Designing a minibinder against an LLM class oxidoreductase

The target is an LLM class flavin-dependent oxidoreductase from Actinomycetes, and the sequence used may be just one domain of it. The site lies near its N terminus and comprises the opening loop, the helix that follows and the loop beyond.

Target sequence: MTMPVMEPDLDATVLETWARTIDEGPFSSLCWGERIAFDNPDSLTLLGALAAWTERVRLLTTVIVPQLHDPVLLAKGLATGDLLSGGRLSVGIGVGGRQEDYHAVGADPATQTMRGMAERVAVMKRVWAGEKLTESVLPVGPAPVQPGGPPLFVGSIGPKTIRSAAAWADGLHRRRP

Starting binder, 79 residues: SESFEERVEELIRYLEKKIKESNLPPRVGKWFMKIIAKLLKALAKKGMSSDRLIRIVEKLIAILKDDTAFNDFEEPEDD

Folding the sequences together gives this model.
């Protein structure tokens, strides 16, 4: 089920009531998207709230755009959401089609490609594995609860992006029929 | 507070009409009624206006319809 995050009149009571009611119901997952230059909640902050409000549903981003974030901080936030949810997090990723979001955060427009996304995901996976990114720093934690980090899924955003992302989207789970 | 409950009842009747028009599976439609009724009660207690409640209800119905068209409404399956 989709969170109603794109409605400007919604407040914390609406978001919480929606999440808790879906969690009590017959739905398997609760999902939300990312926009930066828009009047909607931050995706990682909302992940923390959803992890606390729900006990059963899987939590799924549909989608986060890795290029809009520092990949180390994104990996840390997602691992924290994985921890807080007890391993219920799945992460849909995409390159995003909104140049205004890239401009709003000062992200490099040249990274608005499948390669730019793949490079950031590679950094994120190194962080989740506990790898030192430099000789002089401790590993960035927390460790994710799920082995290898939260499962990554490539969102369907256009014909040219779907097929080239699949090769490195390890940890995809087989869908139940 | 009682005027808010009357507003919720009117919105529930409106919601029932919209769900009937939506061609949802009956089990799904009944569950959506439960969700929206619970949400409307919470919002009405906060003093939300009728115009906002109606707009929110219509938006949430649209989201629920899109999510259930060909998606994974949870089946009672074990792993």
């Amino acid at each position: 089920m989709t969170m109603p995050v794109m409605e400007p009149d919604l407040d914390a009571t609406v978001l919480e009531t929606w999440a808790r009611t879906i969690d009590e119901g017959p739905f398997s997952s609760l999902c939300w998207g990312e926009r930066i230059a828009f009047d909607n909640p931050d995706s990682l902050t909302l992940l923390g709230a959803l992890a606390a409000w729900t006990e059963r549903v899987r939590l799924l981003t549909t989608v986060i755009v890795p290029q809009l974030h520092d990949p180390v901080l994104l990996a840390k936030g997602l691992a924290t959401g994985d921890l807080l949810s007890g391993g219920r997090l799945s992460v849909g990723i995409g390159v995003g089609g909104r140049q205004e979001d890239y401009h709003a955060v000062g992200a490099d427009p040249a990274t608005q490609t499948m390669r730019g996304m793949a490079e950031r995901v590679a950094v994120m996976k190194r962080v989740w594995a506990g790898e030192k990114l430099t000789e002089s720093v401790l590993p960035v934690g927390p460790a994710p609860v799920q082995p290898g980090g939260p499962p990554l899924f490539v969102g369907s955003i256009g014909p040219k992006t779907i097929r080239s992302a699949a090769a490195w989207a390890d940890g995809l789970h087989r869908r139940r029929p | 507070s009682e005027s808010f409950e009357e507003r919720v009842e009117e919105l529930i009747r409106y919601l029932e009409k919209k769900i009937k028009e939506s061609n949802l599976p009956p089990r799904v439609g009944k569950w959506f009624m439960k969700i929206i009724a619970k949400l409307l009660k919470a919002l009405a207690k906060k003093g939300m206006s009728s115009d906002r409640l109606i707009r929110i209800v219509e938006k949430l119905i649209a989201i629920l319809k899109d999510d259930t068209a060909f998606n994974d409404f949870e089946e009672p399956e074990d792993d």

All structures here are models, and every effect on binding is a prediction drawn from them rather than a measurement.

At the start, binder helix 2 lies along the target helix. Its I35, L39 and L43 cover the target's V14, T17, W18 and T21, W31 rests on target G25 and P26, and K38 and K46 form salt bridges with target E24 and D11. Binder helix 3 follows the target's opening loop, from R52 at target D9 to D67 at target M1 and T2, while its L60 and L64 meet target W18. In the binder's tail, F73 lies against target P26 and F27. Each variant is built on, and compared with, the best design so far, called the template. Changes always refer to the binder.

Variant 1. With R55F, we'd expect binding to be weaker than the template's. R55, on helix 3, has no steady target contact, and the variant has no reliable pose, so contacts do not explain the loss. Target E7 and D9 are nearby, and a positive charge may suit that acidic stretch better than a phenyl ring. The template stays.

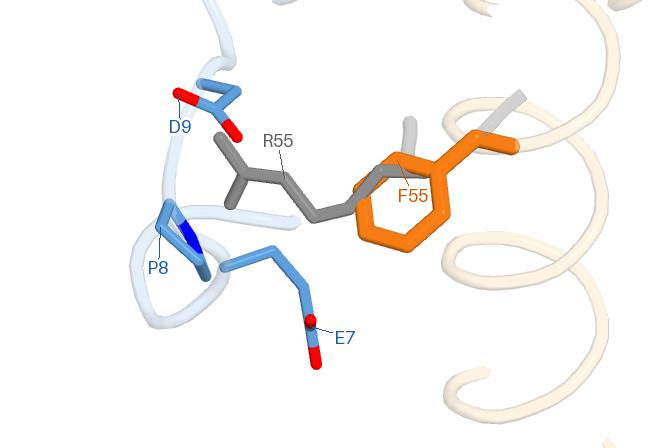
R55F near target E7, P8 and D9, with the old side chain gray, the new one orange and target residues blue. Only one of the repeated predictions is pictured each time, with dashes for its possible hydrogen bonds; only those that persist from model to model count as bonds in the text.

Variant 2. L39V, K46Q and K59Y on the binder send predicted binding up. On helix 3, K59 only grazes target E7, whereas tyrosine lies against target P4, M6 and E7 and hydrogen bonds to the M6 backbone. A ring with a hydroxyl is a natural fit for a loop offering both nonpolar surface and exposed backbone. On helix 2, the smaller V39 keeps target V14 but leaves T17, and Q46 hydrogen bonds to target D11, giving up the salt bridge and the hold on T13. The pose shifts, bringing binder K38 to target T17 and binder L43 to target L10. Y59 is the likeliest contributor, though it is not tested alone. All three changes enter the template.

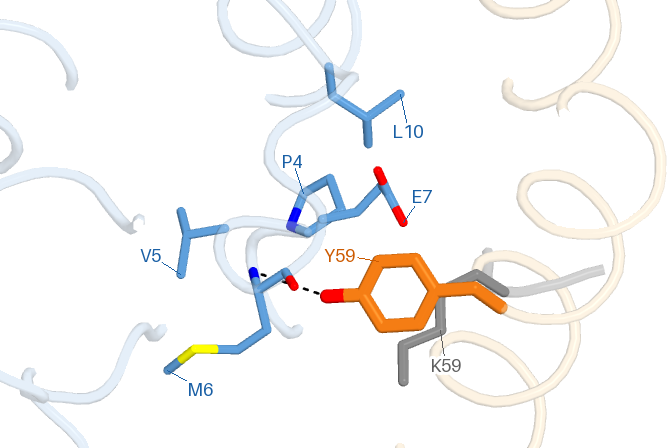
K59Y with target P4, V5, M6, E7 and L10.

Variant 3. If we introduce A42L, the models give tighter binding. The alanine on helix 2 makes no steady contact, while leucine reaches T13, V14 and T17 on the target helix. It probably fills vacant space, burying the valine and the threonine methyl groups. The binder also resettles so that its F32 meets target F27. This gain belongs to a single change, and L42 is carried forward.

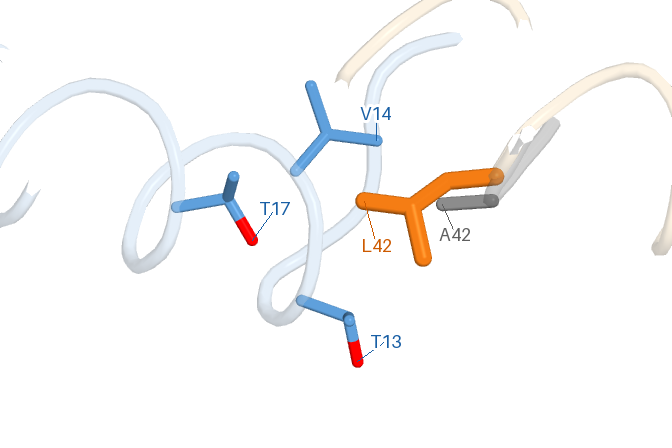
A42L with target T13, V14 and T17.

Variant 4. The combination Q46K, I56F, E75K and D78E gives a large loss of predicted affinity. K46 restores the salt bridge to target D11, and F56 on helix 3 adds target P4 to the isoleucine's contacts with E7 and L10. Tail positions 75 and 78 have no steady contact before or after. As the pose shifts, binder I35, V39 and R52 find new partners, but V39 leaves target V14, L60 leaves target P4 and F32 leaves target F27. The bulky ring may displace its neighbors, although no change is isolated. None is kept.

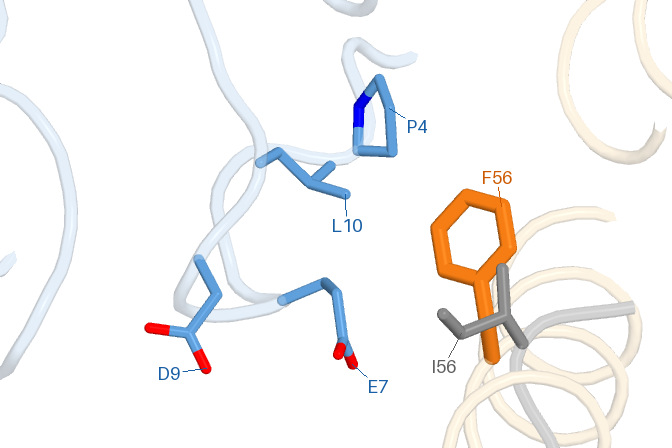
I56F with target P4, E7, D9 and L10.

Variant 5. For V39M, Y59Q, I63D and E75L together, we'd expect much weaker binding than the template's. No dependable pose emerges, so only the old contacts offer clues. Y59Q removes the ring lying along the target's opening loop, and I63D puts a charge where helix 3 covers target T2 and P4. M39 needs more room than valine beside target V14, while E75 has no steady contact to lose. Any of the first three could be costly. The template is unchanged.

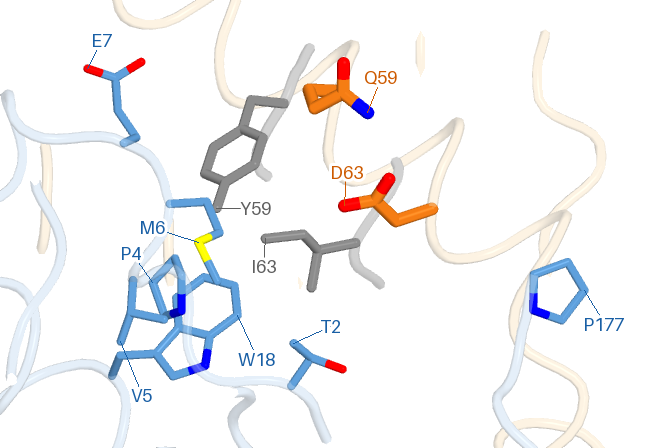
Y59Q and I63D, laid onto the template's pose, with target T2, P4, V5, M6, E7, W18 and P177.

Variant 6. V39A, I56L, F73H and E75M on the binder take predicted binding far down. Again the models settle on no clear pose. Alanine shortens the side chain covering target V14, and leucine moves the branch point of the one against target E7 and L10. In the tail, F73 only brushes target R175 and E75 has no steady partner, so poorer packing by the helices is the more plausible cause. These changes are dropped.

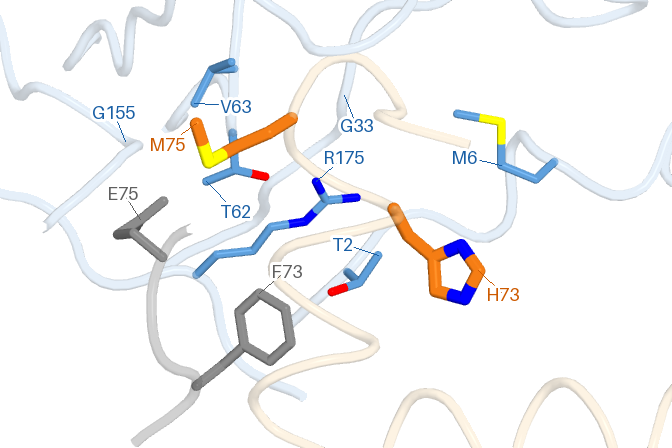
E75M and F73H, laid onto the template's pose, with target T2, M6, G33, T62, V63, G155 and R175.

Variant 7. If we introduce I56V, I63T, L64A and D78Y, the prediction is far looser binding. The pose is too uncertain to read new contacts. Three changes trim nonpolar side chains on helix 3: I56 at target E7 and L10, I63 at target T2 and P4, and L64, which, like the tail's D78, has no steady contact in this template. Thinning that face may weaken the interface, the binder's own core or both. The template stands.

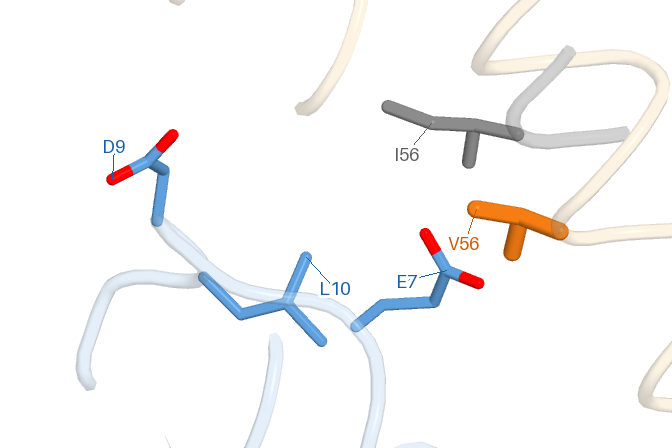
I56V with target E7, D9 and L10.

Variant 8. Combining Y59H, D67A and E74D gives a loss of predicted affinity. Histidine packs and hydrogen bonds with target E7 but loses tyrosine's reach to P4 and M6, including the backbone bond. Near the end of helix 3, A67 gives up the aspartate's packing on target M1 and T2 and its hydrogen bonds to T2. Position 74 in the tail stays unengaged, and the shifted pose takes binder I63 off target T2. A looser grip on the opening loop is a reasonable explanation, but this variant cannot apportion it. Nothing is carried forward.

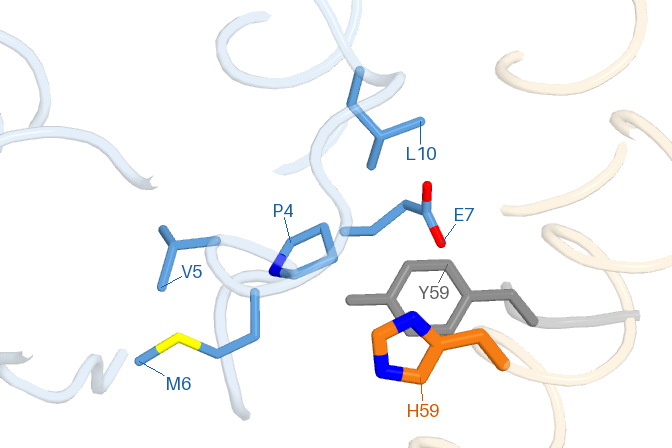
Y59H with target P4, V5, M6, E7 and L10.

Variant 9. For D66F, F73Y and E74D, we'd expect binding on par with the template's. On helix 3, F66 loses the aspartate's contact with target P177. In a shifted pose, Y73 exchanges a glancing contact with target R175 for a backbone hydrogen bond with target R163, which D74 also brushes. These peripheral contacts seem to matter little or to cancel out. The template is retained.

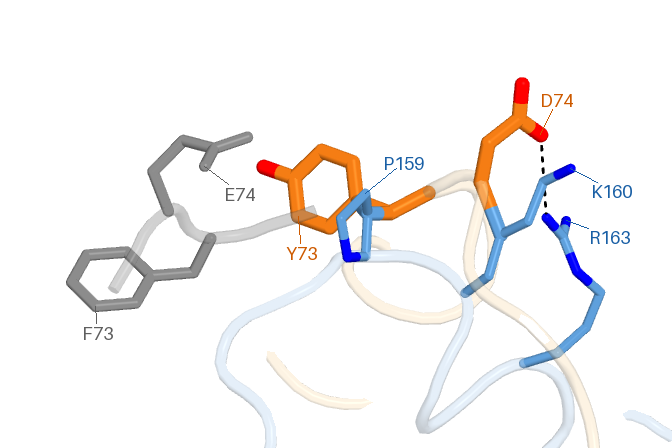
E74D and F73Y with target P159, K160 and R163, the old binder laid onto the new pose.

Variant 10. With I12L, F32Q, M48K and F73Y on the binder, predicted binding goes up. In the loop between helices 2 and 3, K48 keeps methionine's packing on target D9 and adds a hydrogen bond to its backbone. Lysine offers a similarly long chain with a positive tip, which should suit this acidic region. On helix 2, Q32 keeps target F27 but lets go of M1. Neither L12 on helix 1 nor Y73 has a steady contact. The pose moves, placing binder V28 on target P26 and F27 and taking binder L43 off target V14. The credit cannot be divided, and all four changes join the template.

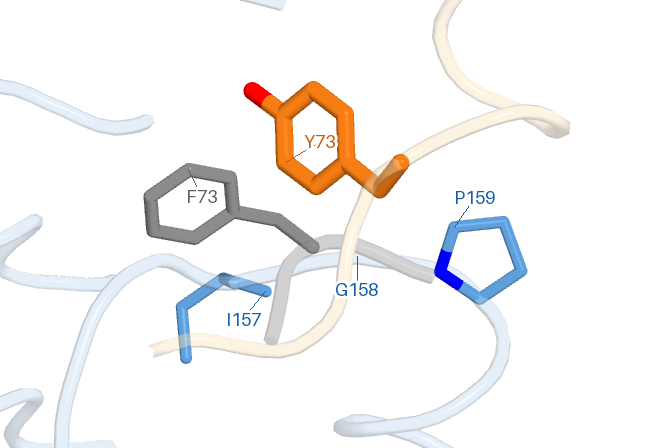
F73Y with target I157, G158 and P159, the old binder laid onto the new pose.

Variant 11. If we introduce Q32V, K38Q, L64I and D78F, we should see looser binding in the models. V32 no longer reaches target F27, and I64 only skims target M1 and W18, where leucine sits against W18. Q38 on helix 2 keeps target T17 and adds a hydrogen bond to T21, and F78 in the tail grazes target F153. The pose shifts, and packing is lost between binder V28 and target P26 and between binder K48 and target D9. Reduced cover of the target's aromatic rings may outweigh the new bond. The changes are set aside.

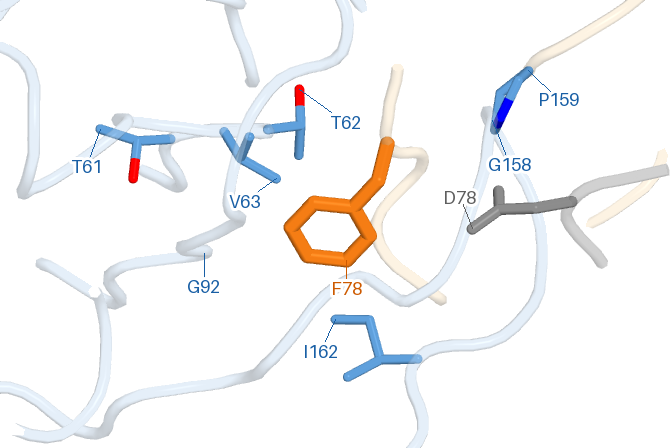
D78F with target T61, T62, V63, G92, G158, P159 and I162, the old binder laid onto the new pose.

Variant 12. The set K30R, I35L and T68V leaves predicted affinity about level. On helix 2, L35 keeps target W18 and T21 and extends to I22. Position 30 on helix 2 and position 68 on helix 3 make no steady contact in either form. Binder V28 and K48 lose their packing on target P26 and D9 respectively, perhaps offsetting the added nonpolar contact. The template stays as it is.

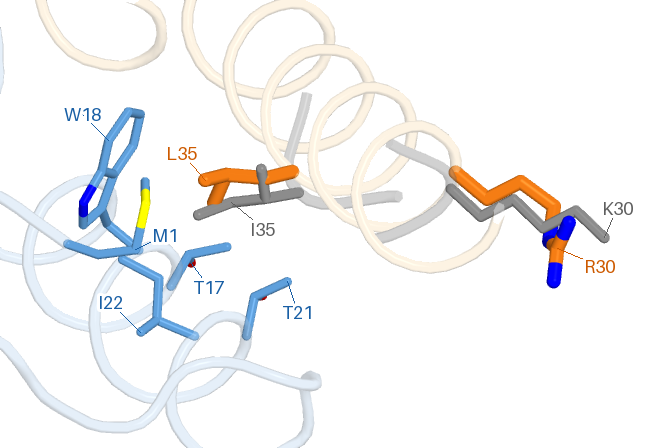
I35L and K30R with target M1, T17, W18, T21 and I22.

Variant 13. For I35L, D67A, E74D and P76D, we'd expect stronger binding than the template's. L35 again adds target I22, this time with no losses elsewhere. A67 retains target M1 but surrenders the bonds to T2. The backbone of D74 now hydrogen bonds to the backbone of target P26, while position 76 stays free, so the tail may have found a better path. D67A and E74D also appear in variant 8, and their tolerance here points toward Y59H as the problem there, although the templates differ. No change is isolated, and all four are carried forward.

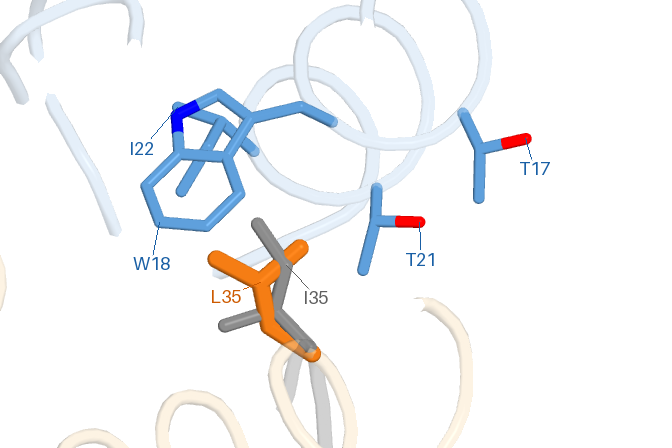
I35L with target T17, W18, T21 and I22.

Variant 14. R27K on the binder brings predicted binding down. Both side chains rest on target P26 from helix 2, so the local contact does not explain it. The pose does shift: binder V28 leaves target P26, Q32 leaves target F27, and D72 loses its hydrogen bond to the target M1 backbone. Binder I36 and L43 gain target W18 and L10, evidently without compensating. Arginine's broad, flat tip may help seat this end of the helix. R27 stays.

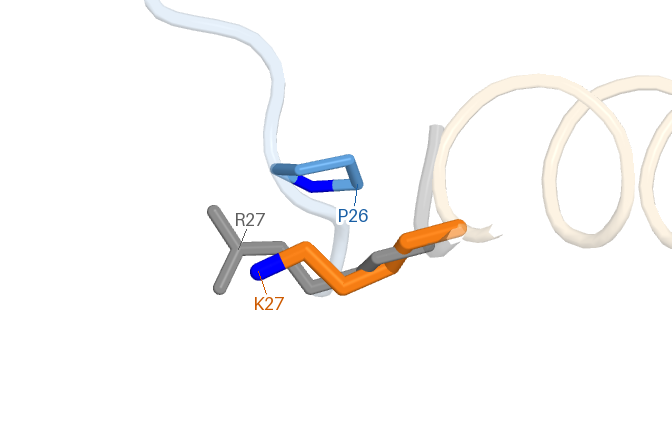
R27K with target P26.

Variant 15. If we introduce V28L, R52F and L60Y, the models indicate much looser binding. L28 keeps valine's contacts with target P26 and F27. On helix 3, F52 lies against target D9 and L10 but cannot replace the salt bridge to D9, and Y60 keeps target W18 while swapping P4 for M1. In the altered pose, binder V39 leaves target V14, K48 stops packing on target D9, and Y59 loses its bond to the target M6 backbone. Both the missing charge and crowding at position 60 could contribute. None of the changes is adopted.

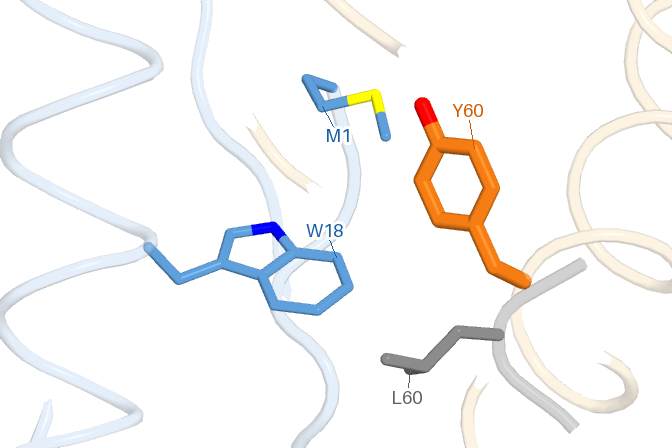
L60Y with target M1 and W18, the old binder laid onto the new pose.

Variant 16. The combination L35M, I56M, L60Y and Y73T gives a large drop in predicted affinity. M35 covers the same target residues as leucine, but M56 abandons target E7 and L10 for W18, and Y60 again trades target P4 for M1. T73 loses tyrosine's light touch on target P26, F27 and S28. As the pose shifts, binder R52 moves its salt bridge from target D9 to E7, K48 loses its bond to the target D9 backbone, and V39 again leaves target V14. The repeated pattern casts suspicion on Y60 without isolating it. The template is kept.

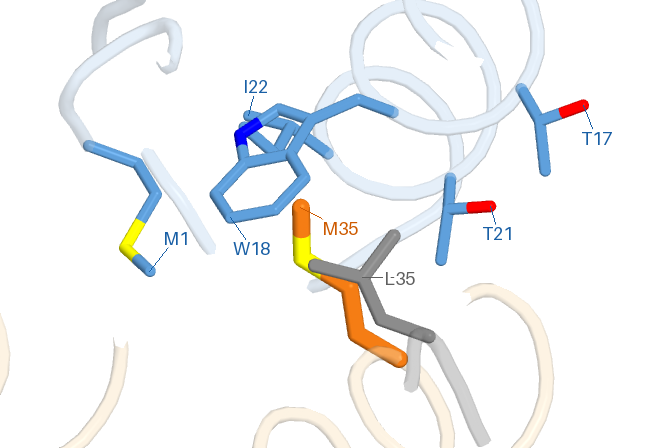
L35M with target M1, T17, W18, T21 and I22.

The best design overall is variant 13, which accumulates the changes from variants 2, 3, 10 and 13. It is predicted to bind far better than the starting design, and its interface is modeled with confidence.

Final binder: SESFEERVEELLRYLEKKIKESNLPPRVGKWQMKLIAKVLKLLAKQGKSSDRLIRIVEYLIAILKDATAFNDYDEDEDD

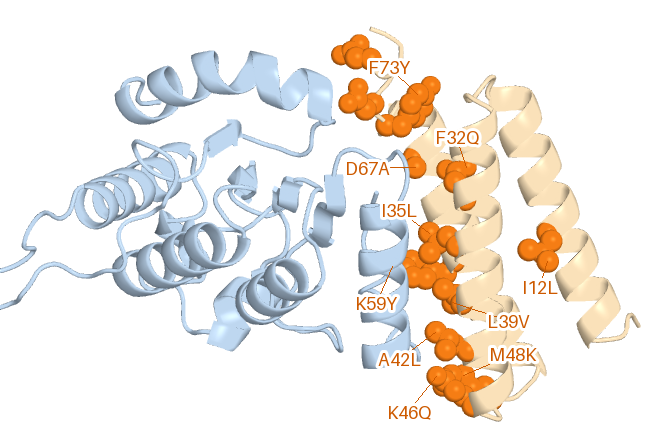
The final complex, with the target pale blue, the binder pale orange and side chains that differ from the start as orange spheres.

Along the target helix, the predictions favor medium-sized aliphatic side chains on binder helix 2: L42 over target T13, V14 and T17, V39 over V14 and W18, and L35 over W18, T21 and I22. Leucine at 42 has the most direct support. Binder R27, V28, W31 and Q32 enclose the target's P26 and F27, and arginine is preferred to lysine at 27.

Along the target's opening loop, the predictions favor binder Y59, with its ring on target P4 and a hydrogen bond to the M6 backbone. Binder I56 covers target E7 and L10, while L60, I63 and L64 share target W18. The target's acidic residues call for positive or polar partners: binder K48 and R52 at D9, R55 bridging E7 and D9 in the final model, and Q46 at D11. In the binder's tail, D72 and D74 bond to the target backbone at M1 and P26, but tail contacts vary between models and are a less certain guide.

The predictions argue against phenylalanine at binder position 55. They also discourage phenylalanine at 52, tyrosine at 60, replacing I56 or Y59, and shrinking or adding polarity to the side chains at 63 and 64, though these were tried only alongside other changes. On the whole they favor filling vacant space beside the target helix while preserving the aliphatic face of binder helix 3 and the positive charge next to target E7 and D9.